Client: The target is a bacterial phage gp6-like head-tail connector protein: MWPTLSDCKAQCNIDDDNSFDDGVLVTYLFAAKNHIAVTLNRKIVDKTSDIINENDLALDTGAGDSLRLALLLIVGHWYLNRESTSTLTVKEVPMSFNALLQPYRVY
The starting nanobody, numbered sequentially, is: QVQLVESGGGLVQAGDSLRLSCAASGRTSDIAAVAWFRQAPGKEREFVAAIRWYGGNTYYADSVRGRFTISKDNAKNTVNLRMNSLKSEDTAIYYCAATGDFFLSWDGDPSDYDYWGQGTQVTVSS

Computed backbone of the complex, before any changes:
Amino acid sequence: MWPTLSDCKAQCNIDDDNSFDDGVLVTYLFAAKNHIAVTLNRKIVDKTSDIINENDLALDTGAGDSLRLALLLIVGHWYLNRESTSTLTVKEVPMSFNALLQPYRVY
Amino acid sequence: QVQLVESGGGLVQAGDSLRLSCAASGRTSDIAAVAWFRQAPGKEREFVAAIRWYGGNTYYADSVRGRFTISKDNAKNTVNLRMNSLKSEDTAIYYCAATGDFFLSWDGDPSDYDYWGQGTQVTVSS
Repeated sequence: MWPTLSDCKAQCNIDDDNSFDDGVLVTYLFAAKNHIAVTLNRKIVDKTSDIINENDLALDTGAGDSLRLALLLIVGHWYLNRESTSTLTVKEVPMSFNALLQPYRVY
Repeated sequence: QVQLVESGGGLVQAGDSLRLSCAASGRTSDIAAVAWFRQAPGKEREFVAAIRWYGGNTYYADSVRGRFTISKDNAKNTVNLRMNSLKSEDTAIYYCAATGDFFLSWDGDPSDYDYWGQGTQVTVSS
């Protein structure tokens, strides 16, 4: 399973009972999941039993830990830089994000 | 952990209305969606309705569409099921369930839900 909103709040040092940024964080959660899937050029499924195509990647494998952490890193990065004068670029994303995804990428 | 508590069940006559409530507590940031399921004696749990916790999109089983309305009270962390035009075949134990999966498809499978309430009985007499 992908990280929950609580996991994203923990990543961003936001208390669970503080709902002020919940809408923004949910938006980042969806965008982060899509960004990872596009970066890997693979469909990501929850379980190995859900794999239809050989390039599908299941979250219930060791890869899932790397993808969940990559999601949390990019959500945290976007949250920190949410001002209108900030832009998200590949060069500004933590280097660990790219390192986490590289082994699972299909070219 | 998420705790779910149903309330509002009871005995009503056919044609009546009833409102069920599901109060969520604990790590409610772990909730992406809430659904109502029901189970009649000797039958499997059946999907009734669902609502996304954020954004408020709703989904209904065909057997209840037009009669039941699911809604969320954000101030109380409560999901309500308003049941109008009740029929004897609506008699069941109604369960509130929650999932943390923001990317769940709405196929009505109970195994997709991680948190369950204890259930509340709804009985519709003719």

Consultant: All structures and binding outcomes here come from computer predictions, not measurements.

Client: The first mutant has lysine in place of the binder's Gly100, a CDR3 residue that only grazes target Met1 and Thr4. Is its predicted affinity enhanced over the start?

Consultant: Yes, enhanced, and it becomes the incumbent. Lys100 packs against target Thr4, probably because its long side chain fills space that glycine leaves empty.

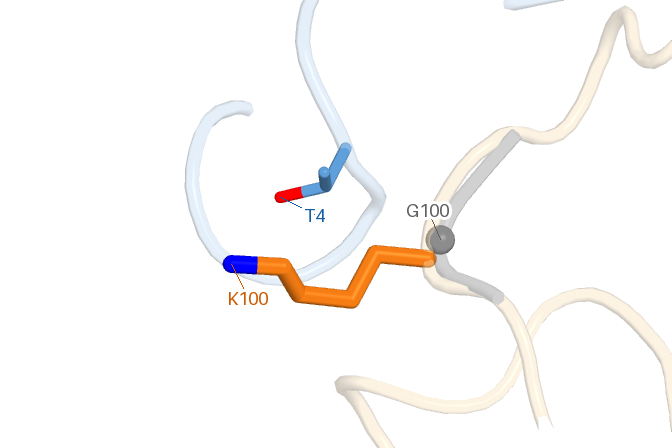
Lysine in place of Gly100 beside target Thr4, with the old residue gray, the new one orange and target residues blue. Here and below, any dashes link polar atoms that lie close in one sampled model; the text counts only contacts that most of the models share.

Client: Is predicted binding enhanced by glutamate in place of CDR3's Asp112, which has no lasting target contact?

Consultant: No, essentially unaltered, so the incumbent stays. Glutamate keeps the charge and makes no lasting contact either.

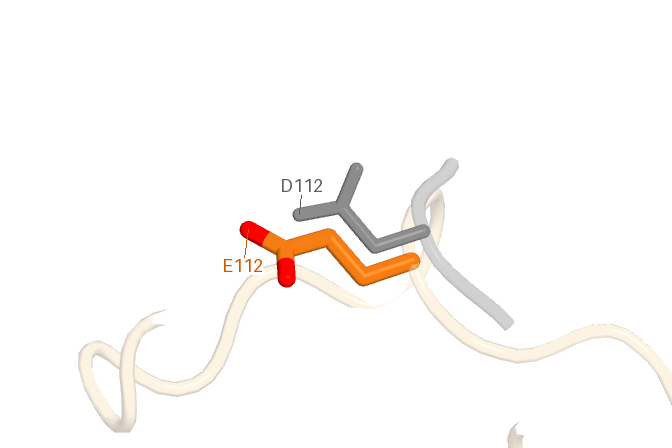
Glutamate in place of Asp112, with no target residue close enough to draw.

Client: In CDR3, Asp101 rests on target Met1, near the like charge of target Asp46, while Ser105 has no stable contact. Are asparagine in place of Asp101 and aspartate in place of Ser105 favourable together?

Consultant: Yes, favourable in the prediction, and both join Lys100 in the incumbent. Asn101 hydrogen-bonds to target Asp46, while Asp105 makes no stable contact. Binder Arg27 and Ser29 gain bonds to target Ser6, though binder Tyr54 loses its bond to target Asp22. Relieved repulsion is plausible, but this mutant cannot apportion the credit.

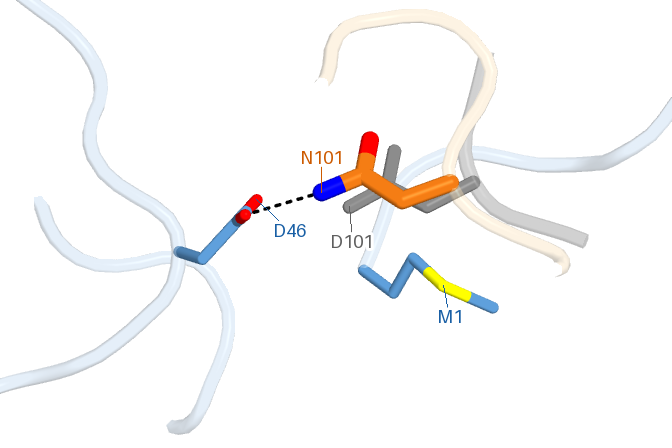
Asparagine in place of Asp101, with target Met1 and Asp46.

Client: The binder's Ser29, in CDR1, packs on target Leu5 and Ser6 and hydrogen-bonds to Ser6, Lys9 and Asp16. Asn101 bonds to target Asp46. How would you classify binding with asparagine in place of Ser29 and histidine in place of Asn101?

Consultant: Decreased, as modelled. Asn29 keeps only a bond to the backbone of target Asp16, and His101 trades the Asp46 bond for packing on target Met1. Either loss could be responsible.

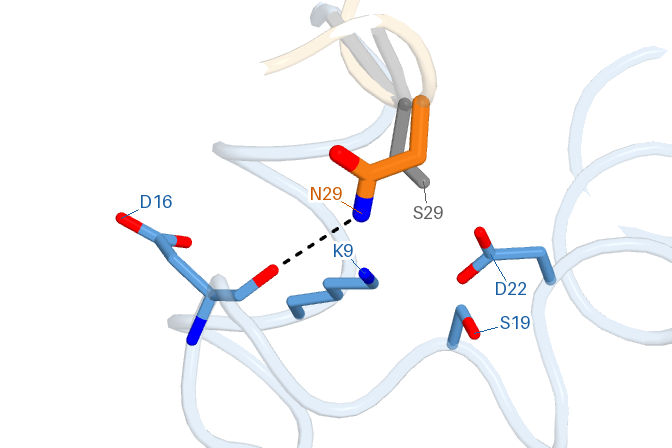
Asparagine in place of Ser29, with the old binder laid onto the new pose, near target Lys9, Asp16, Ser19 and Asp22.

Client: CDR3's Phe102 packs against target Thr4, Leu5, Leu29 and Phe30. Briefly: methionine in place of Phe102, and binding?

Consultant: Greatly impaired, in the prediction. Met102 keeps target Leu29 and Phe30 and reaches Val26, but loses Thr4 and Leu5. A flexible chain seems to cover this hydrophobic patch less well than a flat ring.

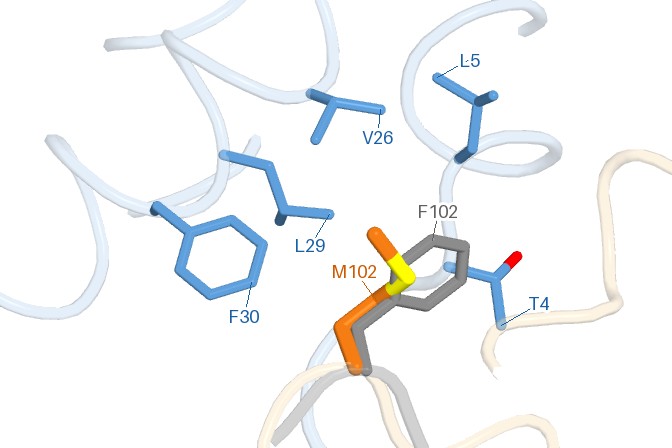
Methionine in place of Phe102, with target Thr4, Leu5, Val26, Leu29 and Phe30.

Client: In the incumbent, Lys100 lies against both Met1 and Thr4 of the target. What's the verdict on tryptophan in place of Lys100?

Consultant: Unfavourable, with far weaker predicted binding. No reliable pose emerges, so I can only suspect that the rigid indole fits poorly where slender lysine lies.

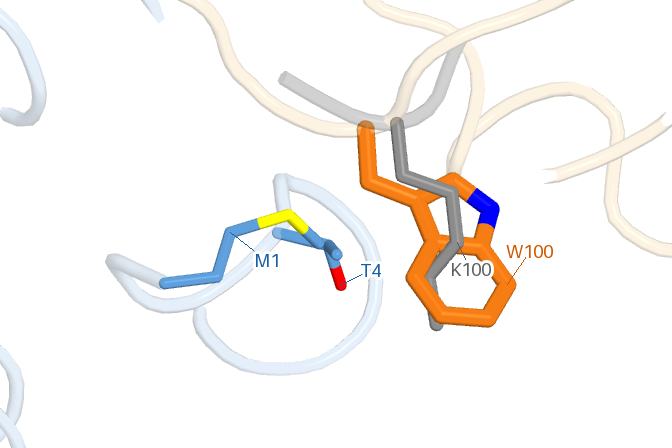
Tryptophan in place of Lys100, with target Met1 and Thr4.

Client: CDR1's Asp30 hydrogen-bonds to target Thr4 but sits near the like charge of target Asp7. Does tyrosine in place of Asp30 enhance predicted affinity?

Consultant: No, it is greatly diminished. Tyr30 packs on target Ser6, but the Thr4 bond goes, and binder Arg27 and Ser29 lose their bonds to Ser6. The ring may displace the loop, outweighing any relief of repulsion.

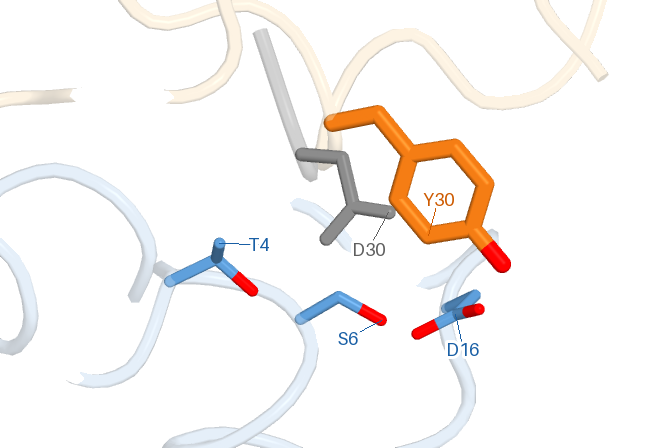
Tyrosine in place of Asp30, with target Thr4, Ser6 and Asp16.

Client: Lys100 covers target Met1 and Thr4, and Phe102 covers the patch around target Leu5 and Phe30. Is binding enhanced by valine in place of Lys100 with serine in place of Phe102?

Consultant: No, it is predicted to fall steeply, and the pose is uncertain. Both side chains shrink, presumably sacrificing packing, but their effects cannot be separated.

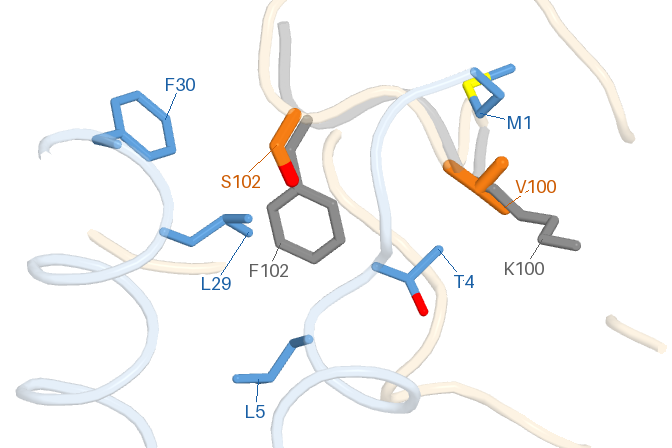
Valine in place of Lys100 and serine in place of Phe102, with target Met1, Thr4, Leu5, Leu29 and Phe30.

Client: Is aspartate in place of Asn101, the partner of target Asp46, a favourable change?

Consultant: No, unfavourable in the model. Asp101 returns to target Met1 and again brings negative charge near Asp46, while binder Ser29, Asp30 and Lys100 lose contacts. Since Asp105 is still present, this isolates a benefit from Asn101, probably avoided repulsion.

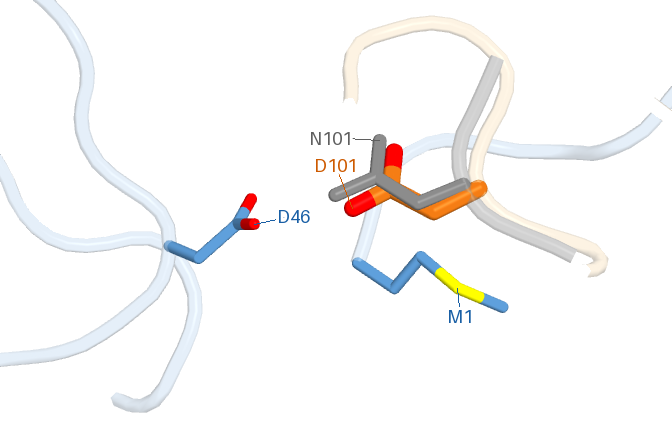
Aspartate in place of Asn101, with target Met1 and Asp46.

Client: Binder Ser29 bonds to target Ser6, Lys9 and Asp16, and binder Asp30 to target Thr4. How would you classify aspartate in place of Ser29 with glycine in place of Asp30?

Consultant: Predicted binding is sharply decreased. Asp29 loses serine's contacts and sits near the like charge of target Asp16, while Gly30 holds nothing consistently. Both may loosen CDR1.

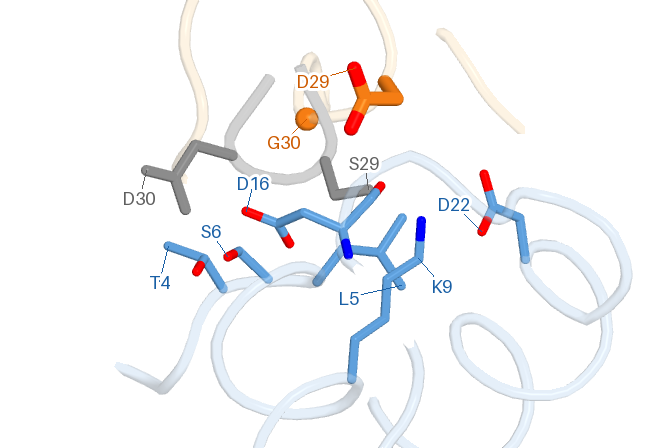
Aspartate in place of Ser29 and glycine in place of Asp30, with target Thr4, Leu5, Ser6, Lys9, Asp16 and Asp22.

Client: CDR2's Tyr54 packs on target Leu5, Asp22 and Val26, and CDR3's Phe103 on target Trp2, Leu29, Phe30 and Lys33. Briefly: tryptophan in place of Tyr54 plus tyrosine in place of Phe103?

Consultant: They severely impair predicted binding, leaving no trustworthy pose. Extra bulk at 54 or a hydroxyl in the largely hydrophobic site of 103 could be responsible.

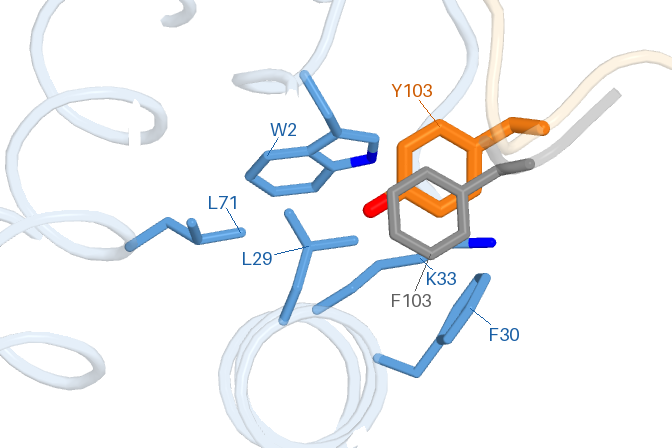
Tyrosine in place of Phe103, with target Trp2, Leu29, Phe30, Lys33 and Leu71.

Client: What's the verdict on aspartate in place of Lys100, which packs on target Met1 and Thr4?

Consultant: Unfavourable, with much weaker computed binding. Asp100 keeps Thr4 but not Met1, and binder Ser29 loses its hold on target Leu5 and Ser6. Given glycine and tryptophan too, I infer that this position prefers a long, flexible chain, perhaps a positive one.

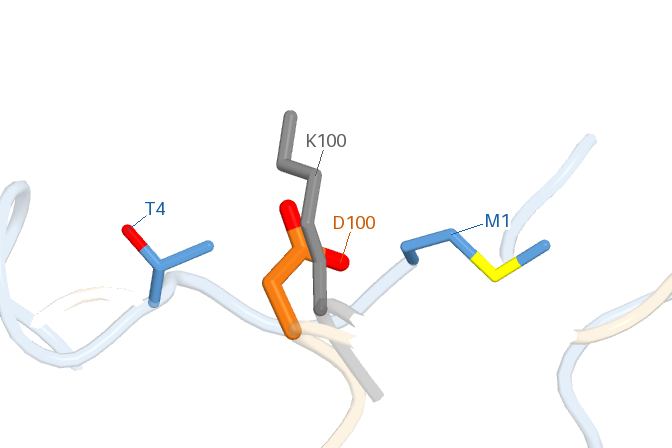
Aspartate in place of Lys100, with target Met1 and Thr4.

Client: Does glutamine in place of Tyr54, whose ring lies against target Leu5, Asp22 and Val26, enhance predicted affinity over the incumbent?

Consultant: Yes, enhanced, and this mutant becomes the incumbent. Gln54 gives up Leu5, but hydrogen-bonds to Asp22 and still packs on Val26. A flexible amide seems well suited to this boundary between acidic and hydrophobic surface.

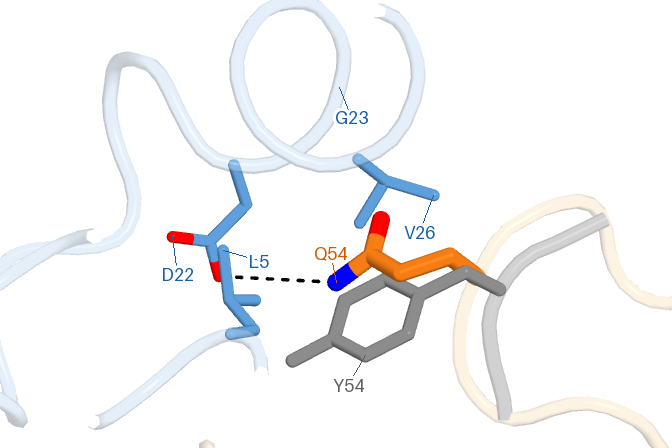
Glutamine in place of Tyr54, with target Leu5, Asp22, Gly23 and Val26.

Client: Binder Ser29 still packs on target Leu5 and Ser6 and bonds to Ser6, Lys9 and Asp16. Is binding enhanced by leucine in place of Ser29?

Consultant: No, it is predicted to be greatly diminished, with no dependable pose. Leucine is larger and lacks the hydroxyl, so it probably cannot join that polar network.

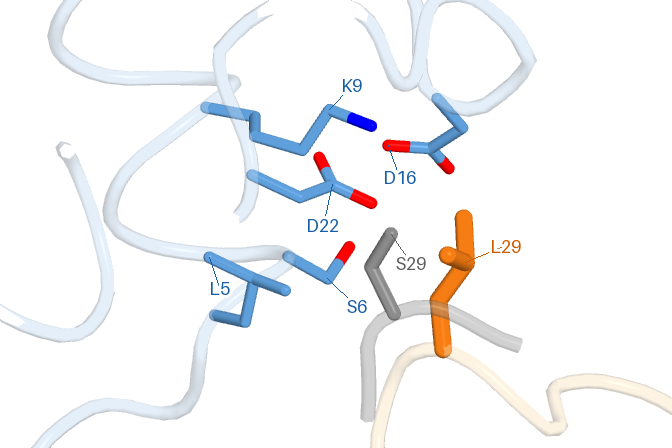
Leucine in place of Ser29, with target Leu5, Ser6, Lys9, Asp16 and Asp22.

Client: Is leucine in place of Phe102 favourable, where the ring touches target Thr4, Leu5, Leu29 and Phe30?

Consultant: No, strongly unfavourable in the prediction. Leu102 packs only on target Val26 and Leu29. As with methionine, hydrophobicity alone seems insufficient without the ring's breadth.

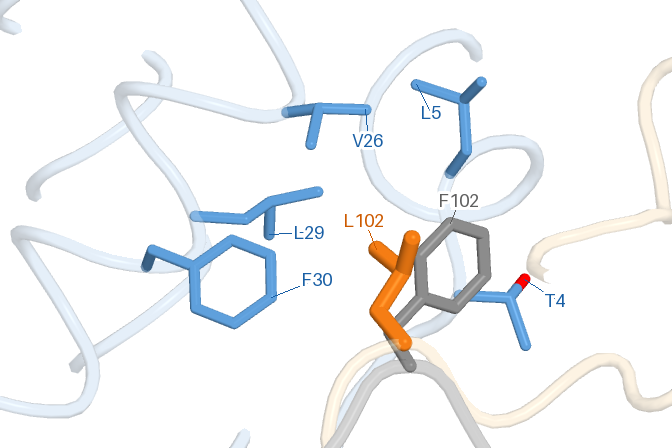
Leucine in place of Phe102, with target Thr4, Leu5, Val26, Leu29 and Phe30.

Client: How would you classify aspartate in place of Ser29 on its own, given serine's bonds to target Ser6, Lys9 and Asp16?

Consultant: Greatly decreased binding is predicted. Asp29 keeps the packing on target Leu5 and Ser6 and forms a salt bridge with Lys9, but loses serine's hydrogen bonds and lies near Asp16. The bridge apparently cannot repay those losses and the repulsion.

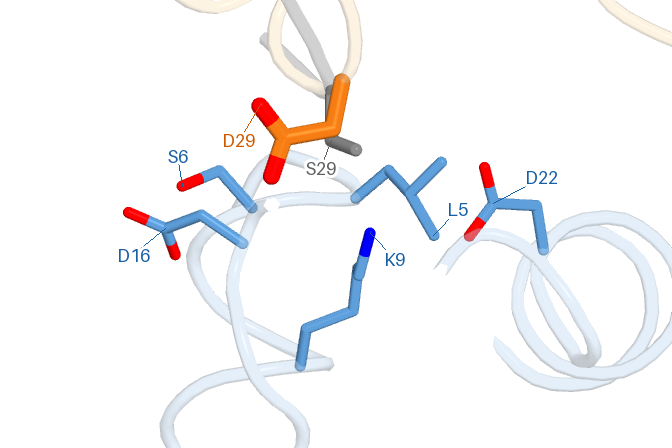
Aspartate in place of Ser29, with target Leu5, Ser6, Lys9, Asp16 and Asp22.

Client: Briefly: threonine in place of Ser29, amid those same target partners?

Consultant: It greatly impairs predicted binding, and no convincing pose appears. Threonine keeps a hydroxyl, so its extra methyl may crowd the site or alter the loop, though no contacts are available to confirm that.

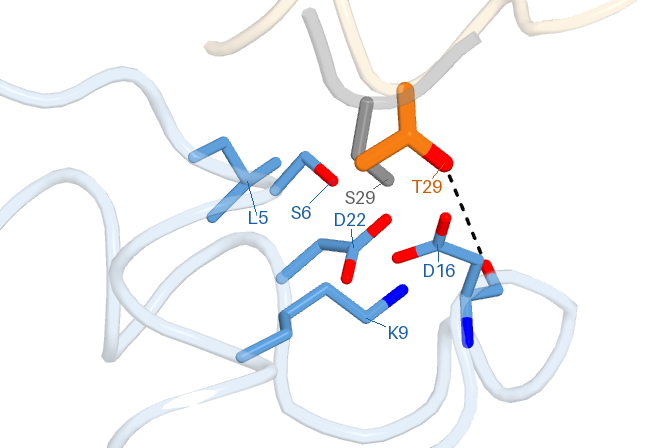
Threonine in place of Ser29, with target Leu5, Ser6, Lys9, Asp16 and Asp22.

Client: CDR2's Arg52 has no lasting target contact, whereas Ser29 holds its bonding network. What's the verdict on aspartate in place of Ser29 with leucine in place of Arg52?

Consultant: Unfavourable, with far weaker predicted binding and no credible pose. Asp29 is already very costly alone, so Leu52 offers no rescue, and its own effect is unknown.

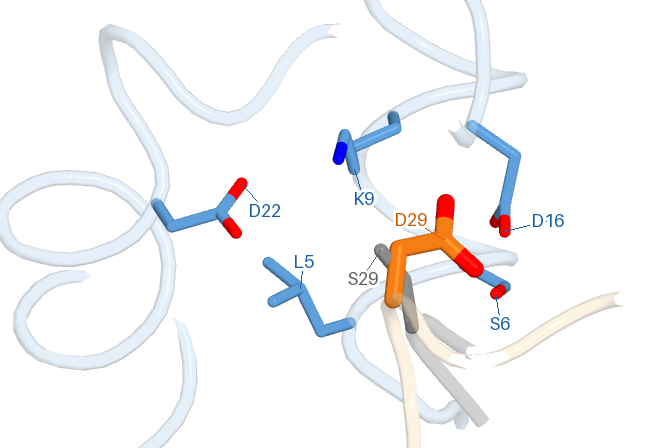
Aspartate in place of Ser29, with the mutant laid onto the earlier design's pose, near target Leu5, Ser6, Lys9, Asp16 and Asp22.

Client: CDR1's Thr28 bonds through its backbone to target Asp16, which Ser29 also holds. Do serine in place of Thr28 and arginine in place of Ser29 enhance predicted affinity?

Consultant: No, it is greatly diminished, and the pose is unresolved. Arginine may be too large, or repelled by target Lys9, but neither mutation is isolated.

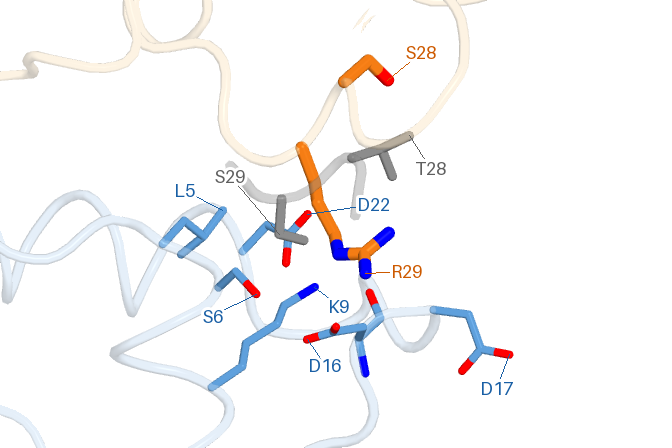
Serine in place of Thr28 and arginine in place of Ser29, with target Leu5, Ser6, Lys9, Asp16, Asp17 and Asp22.

Client: Which design is best overall?

Consultant: The incumbent carrying Gln54, Lys100, Asn101 and Asp105. Its predicted binding is far better than the start's, with moderate confidence in the interface. Its sequence is: QVQLVESGGGLVQAGDSLRLSCAASGRTSDIAAVAWFRQAPGKEREFVAAIRWQGGNTYYADSVRGRFTISKDNAKNTVNLRMNSLKSEDTAIYYCAATKNFFLDWDGDPSDYDYWGQGTQVTVSS

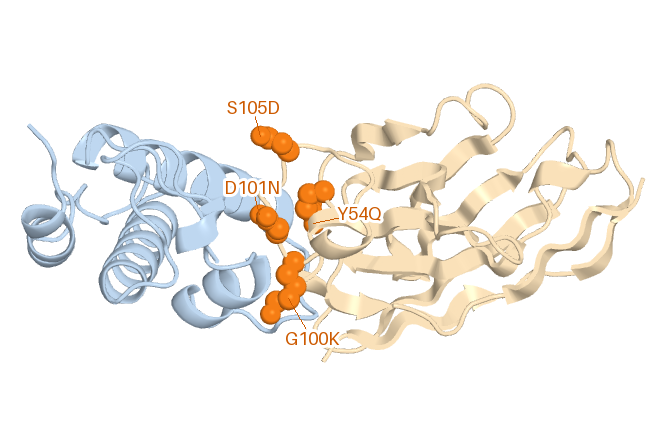
The whole final complex, with the target pale blue, the binder pale orange and side chains that differ from the start as orange spheres.

Client: What does this target want from a binder?

Consultant: The predictions favour a polar grip from CDR1 and hydrophobic packing from CDR3. In CDR1, small Ser29 bonds to target Ser6, Lys9 and Asp16. Beside it, Arg27 pairs with target Asp7, Thr28 holds Asp16, and Asp30 holds Thr4 and Ser6. In CDR3, Phe102 and Phe103 cover the surface around target Leu29 and Phe30, though Phe103 is never changed alone.

They also favour a long, flexible lysine at binder position 100 over target Met1 and Thr4, and glutamine at 54 between target Asp22 and Val26. Neutral asparagine is preferred at 101, although its bond to target Asp46 is not evident in the final model. Asp105 has no demonstrated benefit.

The changes they disfavour are enlarging Ser29, even to threonine, removing the ring at 102, putting tyrosine at 30 or tryptophan at 100, and placing an acid at 29, 100 or 101.